The starting design was an antibody Fv modelled against an antibiotic biosynthesis monooxygenase from Pseudomonadota. It lay across a helical stretch of the target and the loop and strand that follow it.

Target: MSKQITVLAIARAKPGMEAELGKRLLAMVEPSRTEEGCISYDMHQSNEDPAVWMAYETWRSDEDLTLHFEKPYLRAFAETAEEVVAEPINIQKFSIKS

Starting design: VH: QVQLQQSGPRLVRPSQTLSLTCAISGDSITRKFKDWSWIRQSPSRGLEWLGRTSFWKGWTNYYAVSVKSRITVNPDTSRNQFTLQLNSVTPEDTALYYCARLNGLLKGSLTVKYWGQGTLVTVSS VL: QSALTQPASVSGSPGQSITISCTGTSSDFPYENFVSWYQQHPDKAPKVLLYDGFFRLSGVSSRFSGSKSGNTASLTISGLQAEDQADYHCSSLTSDGNIVFGGGTKLTVL

This is the structural model for those sequences.
């Protein structure tokens, strides 16, 4: 059947945009958690570098993750992300092995 | 809003250098996550990416293997434009040439979002 | 250098669904879901339809969808319309930082 997917999404803010990136990322947390396929969705800020933010996400399936990326709030974030991020966003998918 | 305006000759003789210019409006050539490319199209080869330049703590260039010995892509920040120079052209370089702006929001991805109007360049004696 | 492989042509009738394939090597697709698709009408520059594997450009119909399995990406057009008649191109960023395009597919709407 469907396999559970873990996602790490790492973004770095432009200088001076640390709080604004955080605000935009945090705004996606509650809508994402209401999606049927979302198992968990937790937004983190690096203790060592306040410009670095990381989403740790768990999804019911790869299909549910695809549906997530089509949500209006995800598309809106992506369309304006260049205003706040300093480098390309790194998104990696993992399978649980334990 | 972003516009790419091409200029340059439409006829070039074999063995000469093909030079095209792409002027950018509505964006800056030094904007991060944007790469500036030349792409050409012909009936026999389809779309063919030639090279790109990007600004990331300085200029970095990538060139297609097929043309890397003959191509130069030069940014000009003072004029907000970039150029293609392709040396030692042959009739096989006859094509419709596009300049383009690529978006690189996600690591490992580059997508052509804006295309210039195209310049049909004929290489013939 | 090497082109991605697309069928030279496909055809369909209005209202049908069609699929266009785009096949490369593992080095052509170093990351999953990072294939872009372009539509090109005669005498016009290509226009991006799908980018980064799953983003539809604003204003592009949901009739256009993309998928990828192994080294084959697919563009599906549902509810085929006369205006969909065009050339379709795929592209990918290779591990060397090069961009590779497919050979293009001419879609005819019968």
């Amino acid at each position: 059947m469907s396999k559970q997917i873990t996602v790490l999404a790492i973004a770095r803010a432009k200088p001076g945009m640390e709080a604004e990136l955080g605000k935009r990322l945090l705004a996606m947390v509650e809508p994402s958690r209401t999606e049927e396929g979302c198992i968990s969705y937790d937004m983190h800020q690096s203790n060592e570098d306040p410009a670095v933010w990381m989403a740790y996400e768990t999804w019911r399936s790869d299909e549910d993750l695809t549906l997530h990326f089509e949500k209006p709030y995800l598309r809106a974030f992506a369309e304006t992300a260049e205003e706040v991020v300093a480098e390309p966003i790194n998104i990696q998918k993992f399978s649980i092995k334990s | 809003q972003v516009q790419l305006q091409q200029s340059g000759p439409r006829l070039v003789r074999p063995s000469q250098t093909l030079s095209l210019t792409c002027a950018i409006s509505g964006d800056s050539i030094t904007r991060k996550f944007k790469d500036w490319s030349w792409i050409r199209q012909s009936p026999s080869r389809g779309l063919e990416w030639l090279g790109r330049t990007s600004f990331w703590k300085g200029w970095t260039n990538y060139y297609a293997v097929s043309v890397k010995s003959r191509i130069t892509v030069n940014p000009d920040t003072s004029r907000n434009q970039f150029t293609l120079q392709l040396n030692s052209v042959t009739p096989e370089d006859t094509a419709l040439y596009y300049c383009a702006r690529l978006n690189g929001l996600l690591k490992g991805s580059l997508t052509v979002k804006y295309w210039g109007q195209g310049t049909l360049v004929t290489v013939s004696s | 250098q090497s082109a991605l492989t697309q069928p030279a042509s496909v055809s369909g009738s209005p209202g049908q669904s069609i699929t266009i394939s785009c096949t490369g090597t593992s080095s052509d697709f170093p990351y999953e879901n990072f294939v872009s698709w372009y539509q090109q009408h005669p005498d016009k520059a290509p226009k991006v339809l799908l980018y980064d594997g799953f983003f539809r450009l604003s204003g592009v119909s949901s009739r256009f969808s993309g998928s990828k399995s192994g080294n084959t990406a697919s563009l599906t057009i549902s509810g085929l319309q006369a205006e969909d008649q065009a050339d379709y191109h795929c592209s990918s960023l290779t591990s060397d930082g090069n961009i590779v395009f497919g050979g293009g597919t001419k879609l005819t709407v019968l």

All structures and binding outcomes here were computed, not measured. Residues are numbered sequentially along each chain, and binder residues are marked VH or VL.

CDR-H3 met the target where the loop enters the strand. VH L105 and VH K107 formed backbone hydrogen bonds with the backbone of target I89, while VH L106 rested against target I91. VH F33 covered target E82 and V85 through P88, with VH W56 beside it, and VH K34 formed a salt bridge with E82. CDR-L2 faced the helices, placing VL F54 against target F69, VL F55 against A78 and VL R56 near the like-charged R75.

## Step 1: VH W56L

VH W56L was expected to hurt binding greatly and was not kept. The CDR-H2 tryptophan had lain against target E87 and P88, and the leucine variant could not be placed reliably. In this starting context, the pose may have depended on the broad indole ring.

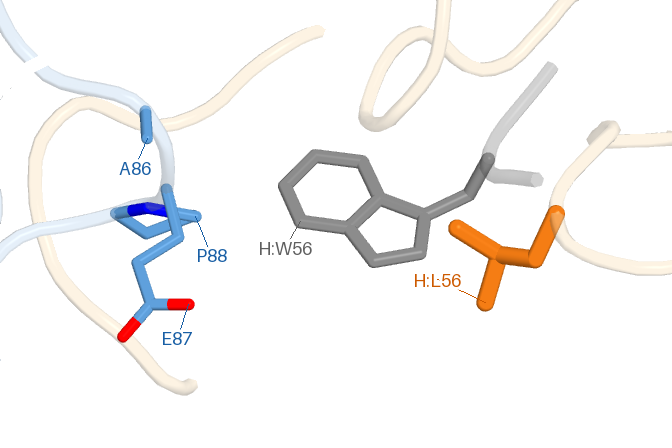
VH W56L is shown beside target A86, E87 and P88, with the old side chain gray, the new one orange and target residues blue. Dashes in these pictures mark polar contacts in a single prediction; the text counts only contacts that most of the models share.

## Step 2: VH K113D

VH K113D was expected to help, and it gave the best design so far. Neither residue at this CDR-H3 position made steady contact with the target, but VL N33 gained packing against target K93. The charge reversal probably acted indirectly, perhaps by changing how the loops sat.

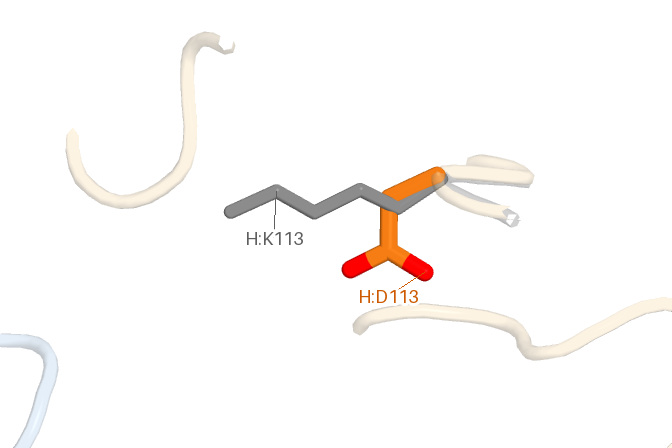
VH K113D is shown with the old binder laid onto the new pose and no target residue close enough to draw.

## Step 3: VL F54Q

Made on that new background, VL F54Q was expected to hurt severely. The phenylalanine now lay against target I91, and with glutamine no dependable pose emerged. A polar amide is plausibly a poor replacement for a ring on a hydrophobic surface, and phenylalanine stayed.

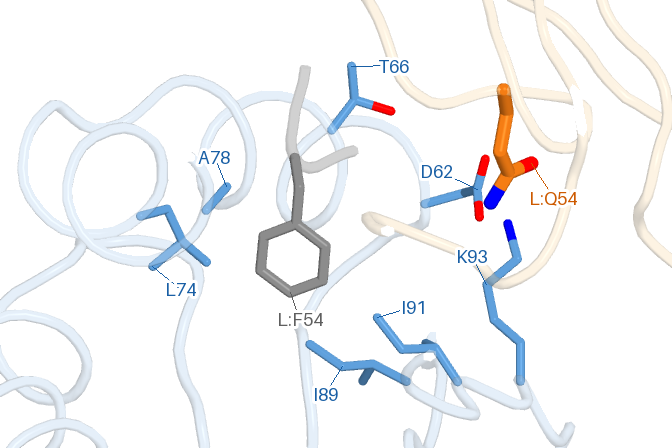
VL F54Q is overlaid on the earlier pose, near target T66, L74, I89 and I91.

## Step 4: VH F33H/VL F54V

Together, VH F33H/VL F54V were expected to hurt greatly and were dropped. VH F33 had covered target E82, V85, E87 and P88, and VL F54 had met I91. The variant had no convincing placement. Both substitutions reduced hydrophobic surface, so either could have been responsible.

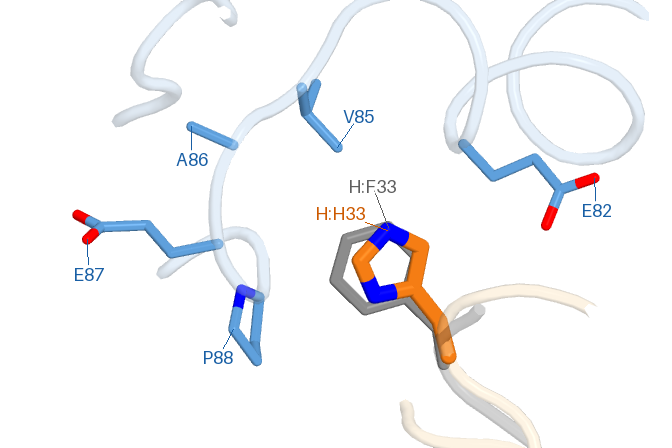
VH F33H is overlaid on the earlier pose, beside target E82 and V85 through P88.

## Step 5: VH G104M/L106I

The CDR-H3 pair VH G104M/L106I was expected to hurt and was set aside. Methionine only grazed target P88, as glycine had. VH L106 had touched both target I89 and I91, whereas isoleucine reached only I91. Branching closer to the backbone may have spoiled the fit, although the added bulk of methionine could also have mattered.

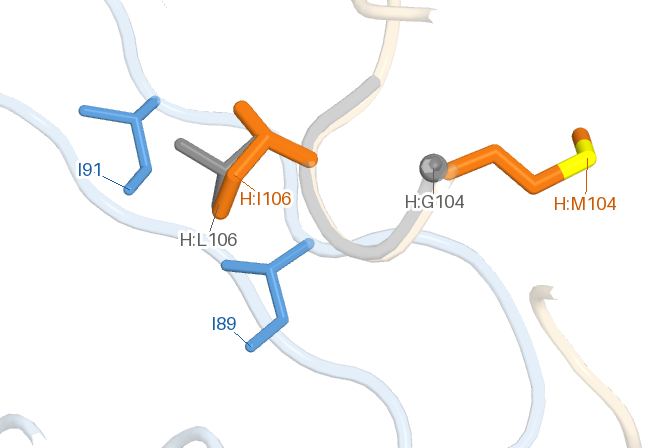
VH G104M/L106I is shown with target I89 and I91.

## Step 6: VH F33E/VL F55Y

VH F33E/VL F55Y was expected to hurt badly, and neither substitution was retained. VH F33 had covered the target loop and VL F55 had touched target A78, but the variant's position was uncertain. Glutamate would bring a negative charge close to target E82 and E87, making repulsion a reasonable, though unisolated, explanation.

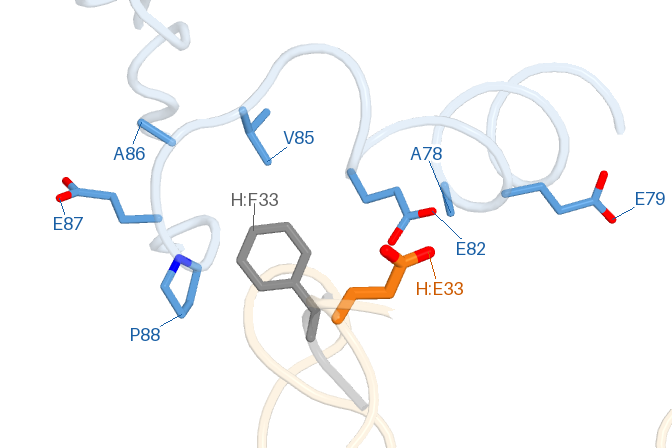
VH F33E is laid onto the earlier pose, near target E82, V85, E87 and P88.

## Step 7: VH K32P/L106K

Combining VH K32P/L106K was expected to hurt greatly, and the pair was discarded without yielding a reliable pose. VH K32 had sat near the like-charged target K14, and VH L106 against I89 and I91. Any relief of repulsion may have been outweighed by proline constraining CDR-H1, or by lysine carrying charge onto two hydrophobic side chains.

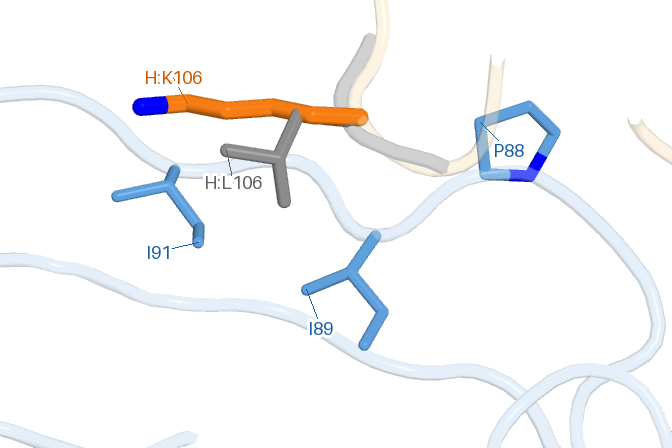
VH L106K is shown beside target P88, I89 and I91.

## Step 8: VH F33L/T111S

VH F33L/T111S was expected to hurt severely and went no further. The variant could not be positioned with confidence. Because VH T111 had made no steady target contact, suspicion fell on the loss of the VH F33 ring from the target loop, though an indirect effect of serine remained possible.

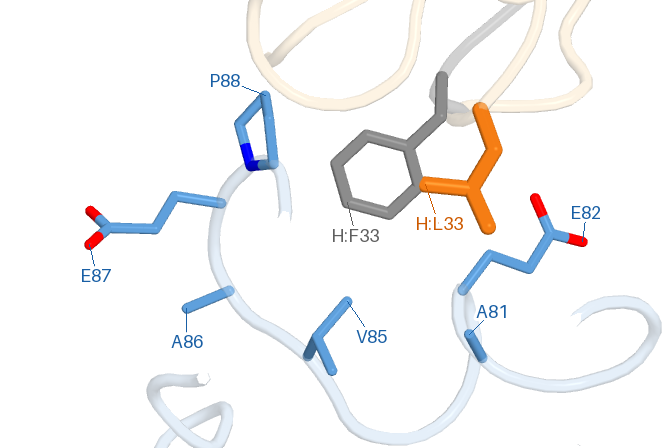
VH F33L is overlaid on the earlier pose, with target E82 and V85 through P88.

## Step 9: VH R31N/VL G53H

The substitutions VH R31N/VL G53H were expected to hurt greatly and were rejected. No trustworthy pose was found. Neutral asparagine could not preserve the salt bridge from VH R31 to target E82. VL G53 had no steady target contact, but replacing a glycine might have strained CDR-L2.

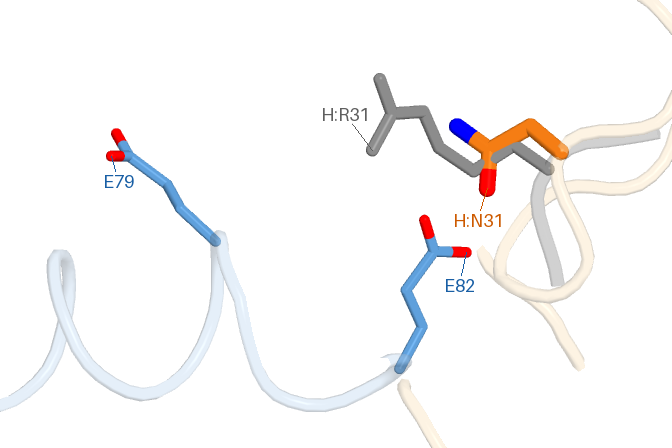
VH R31N is laid onto the earlier pose, beside target E79 and E82.

## Step 10: VH W56Y

VH W56Y was expected to hurt, so tryptophan remained. It had rested on target A86, E87 and P88, whereas tyrosine made no lasting contact. VH K32 gained a hydrogen bond to the backbone of target V85, but VL N33 lost its packing against K93. An aromatic ring alone was apparently insufficient here.

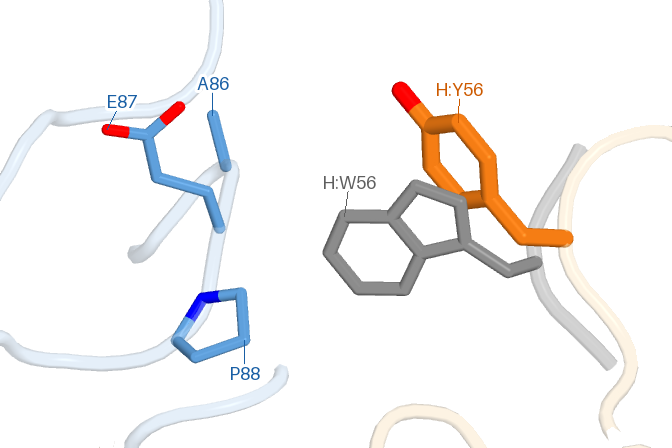
VH W56Y is shown with target A86, E87 and P88.

## Step 11: VH W56L/VL L57A

VH W56L/VL L57A was expected to help, and both substitutions were carried forward. Of the tryptophan's partners, leucine retained only target P88, while alanine gave up a glancing contact with R75. These reduced contacts did not explain the gain. VH W56L alone had fared very poorly in step 1, so its effect seemed to depend on VL L57A, the inherited VH K113D, or both.

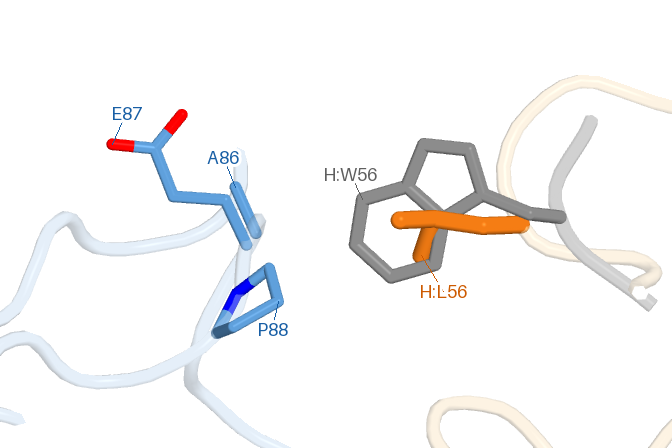
VH W56L is shown next to target A86, E87 and P88.

## Step 12: VL F34G

In CDR-L1, VL F34G was expected to help and became part of the best design so far. The ring had only brushed target I91, and glycine made no steady contact. However, the neighbouring VL N33 gained a hydrogen bond to the backbone of I91. Less bulk or greater flexibility may have let the loop settle against the strand.

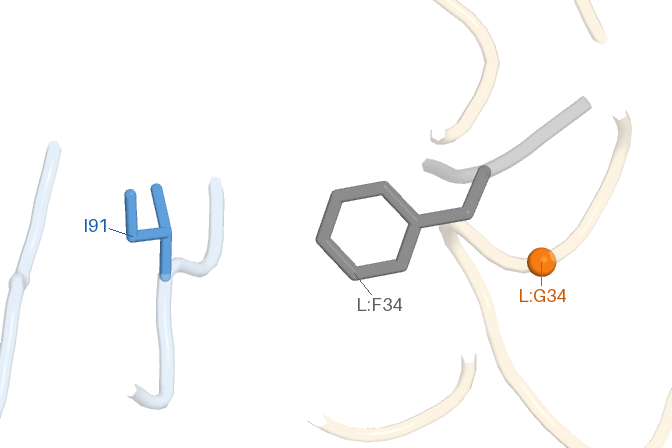
VL F34G is shown beside target I91.

## Step 13: VL N33Y/F55Y

VL N33Y/F55Y was expected to make little difference and was not adopted. VL Y33 traded the hydrogen bond to target I91 for packing against I91 and K93. VL Y55 lay against target F69, as phenylalanine by then did.

Elsewhere, VL E32 gained a salt bridge with target K93, and hydrogen bonds involving backbone atoms linked VH R31 to E79 and VL R56 to E70. Added contacts thus did not guarantee a better prediction.

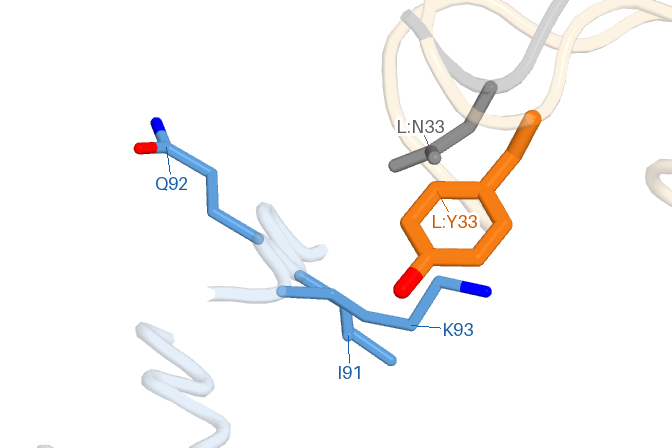
VL N33Y is shown with target I91, Q92 and K93.

## Step 14: VH L106Y/VL F55I

The pairing VH L106Y/VL F55I was expected to help, giving a new best design so far. Tyrosine kept the contacts with target I89 and I91 and also reached F69, spanning strand and helix. VL I55 still touched F69, and VL R56 gained packing against T66. The longer reach of tyrosine offered a plausible explanation, but the two substitutions were not tested separately.

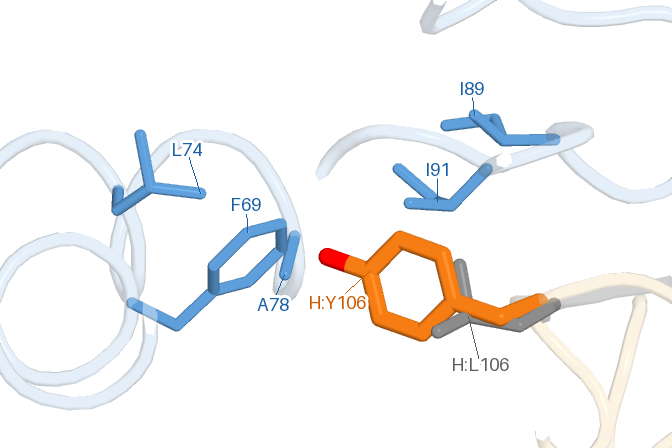
VH L106Y is shown among target F69, L74, A78, I89 and I91.

## Step 15: VL R56N

VL R56N was expected to hurt, and arginine was retained. Asparagine preserved the packing against target T66 and E70 and the backbone hydrogen bond to R75, but lost the salt bridges with E63 and E70. Packing against target K93 also passed from VL E32 to VL F54. With the local packing intact, the missing positive charge was the likeliest cause.

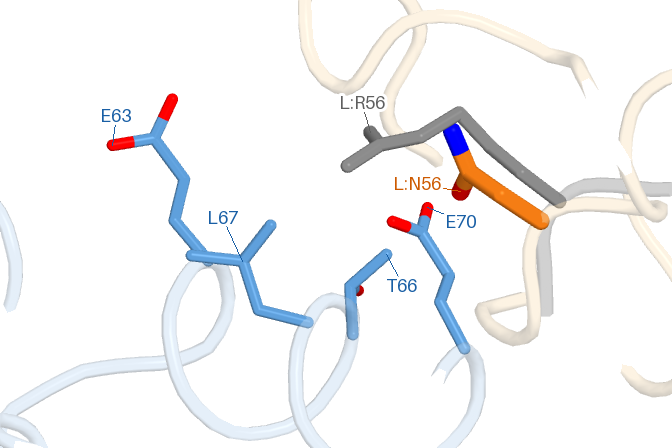
VL R56N is shown beside target E63, T66, L67 and E70.

## Step 16: VL I55E

On its own, VL I55E was expected to hurt severely and was dropped. Isoleucine had rested against target F69, and the glutamate variant found no dependable placement. Burying a carboxylate against a phenyl ring would cost hydration without supplying a countercharge, which probably contributed.

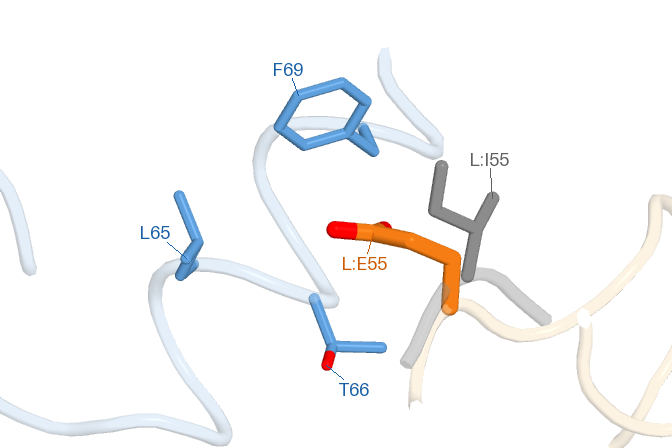
VL I55E is overlaid on the earlier pose, near target L65, T66 and F69.

## Step 17: VH Y106L/VL I55M

VH Y106L/VL I55M was expected to hurt and was not kept. Leucine held target I89 and I91 but no longer reached F69. Methionine still touched F69. Nearby, VL F54 exchanged its backbone hydrogen bond to target T66 for packing, and VL R56 lost its contact with T66. The result was consistent with a useful tyrosine bridge, although methionine may have shared the blame.

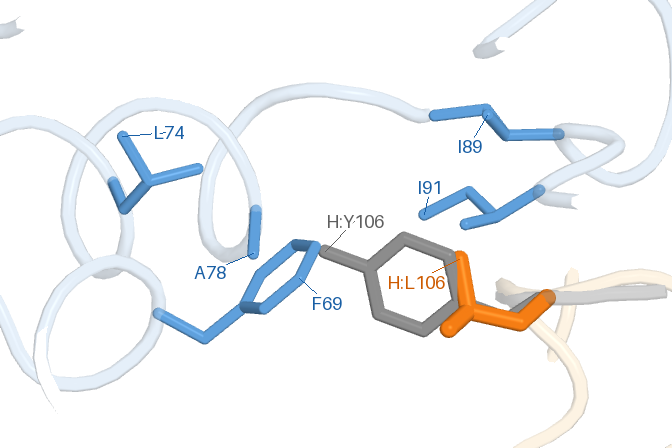
VH Y106L is shown among target F69, L74, A78, I89 and I91.

## The overall best design

The best design overall came from step 14 and was predicted to bind far better than the start. It carried VH W56L/L106Y/K113D and VL F34G/F55I/L57A.

Final design: VH: QVQLQQSGPRLVRPSQTLSLTCAISGDSITRKFKDWSWIRQSPSRGLEWLGRTSFLKGWTNYYAVSVKSRITVNPDTSRNQFTLQLNSVTPEDTALYYCARLNGLYKGSLTVDYWGQGTLVTVSS VL: QSALTQPASVSGSPGQSITISCTGTSSDFPYENGVSWYQQHPDKAPKVLLYDGFIRASGVSSRFSGSKSGNTASLTISGLQAEDQADYHCSSLTSDGNIVFGGGTKLTVL

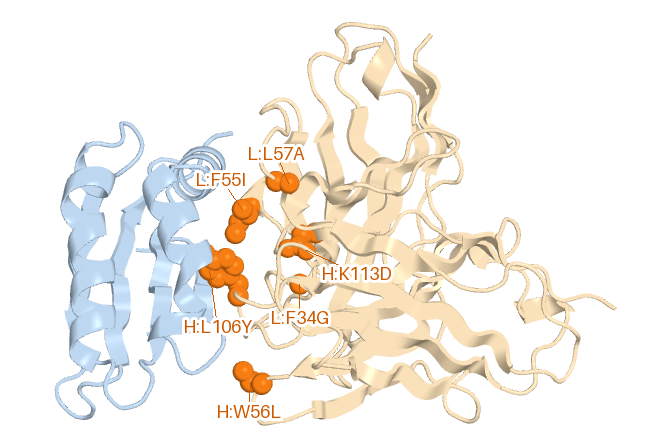
The final complex is shown with the target pale blue, the binder pale orange and side chains that differ from the start as orange spheres.

The predictions favored a binder that combined backbone hydrogen bonding with cover for the hydrophobic surface at target F69, I89 and I91. VH L105 and VH K107 paired with the backbone of I89, while VL N33 and VL E32 bonded to the backbones of I91 and K93. VH Y106 spanned the hydrophobic patch, supported by a phenyl ring at VL 54 and an uncharged, largely hydrophobic side chain at VL 55. VH F33 covered the adjoining loop, and every variant lacking it fared far worse, although each carried a second substitution.

Around this core, the predictions favored positive side chains facing acidic target residues: VL R56 at E63 and E70 and, less certainly, VH R31 at E82. Glycine at VL 34 and aspartate at VH 113 were preferred despite making no steady contact, while leucine at VH 56 was acceptable only in the company of other changes. The models argued against glutamine at VL 54, negative charge at VL 55 and loss of the VL 56 arginine. On the weaker evidence of paired substitutions, they also argued against lysine at VH 106 and an acid at VH 33.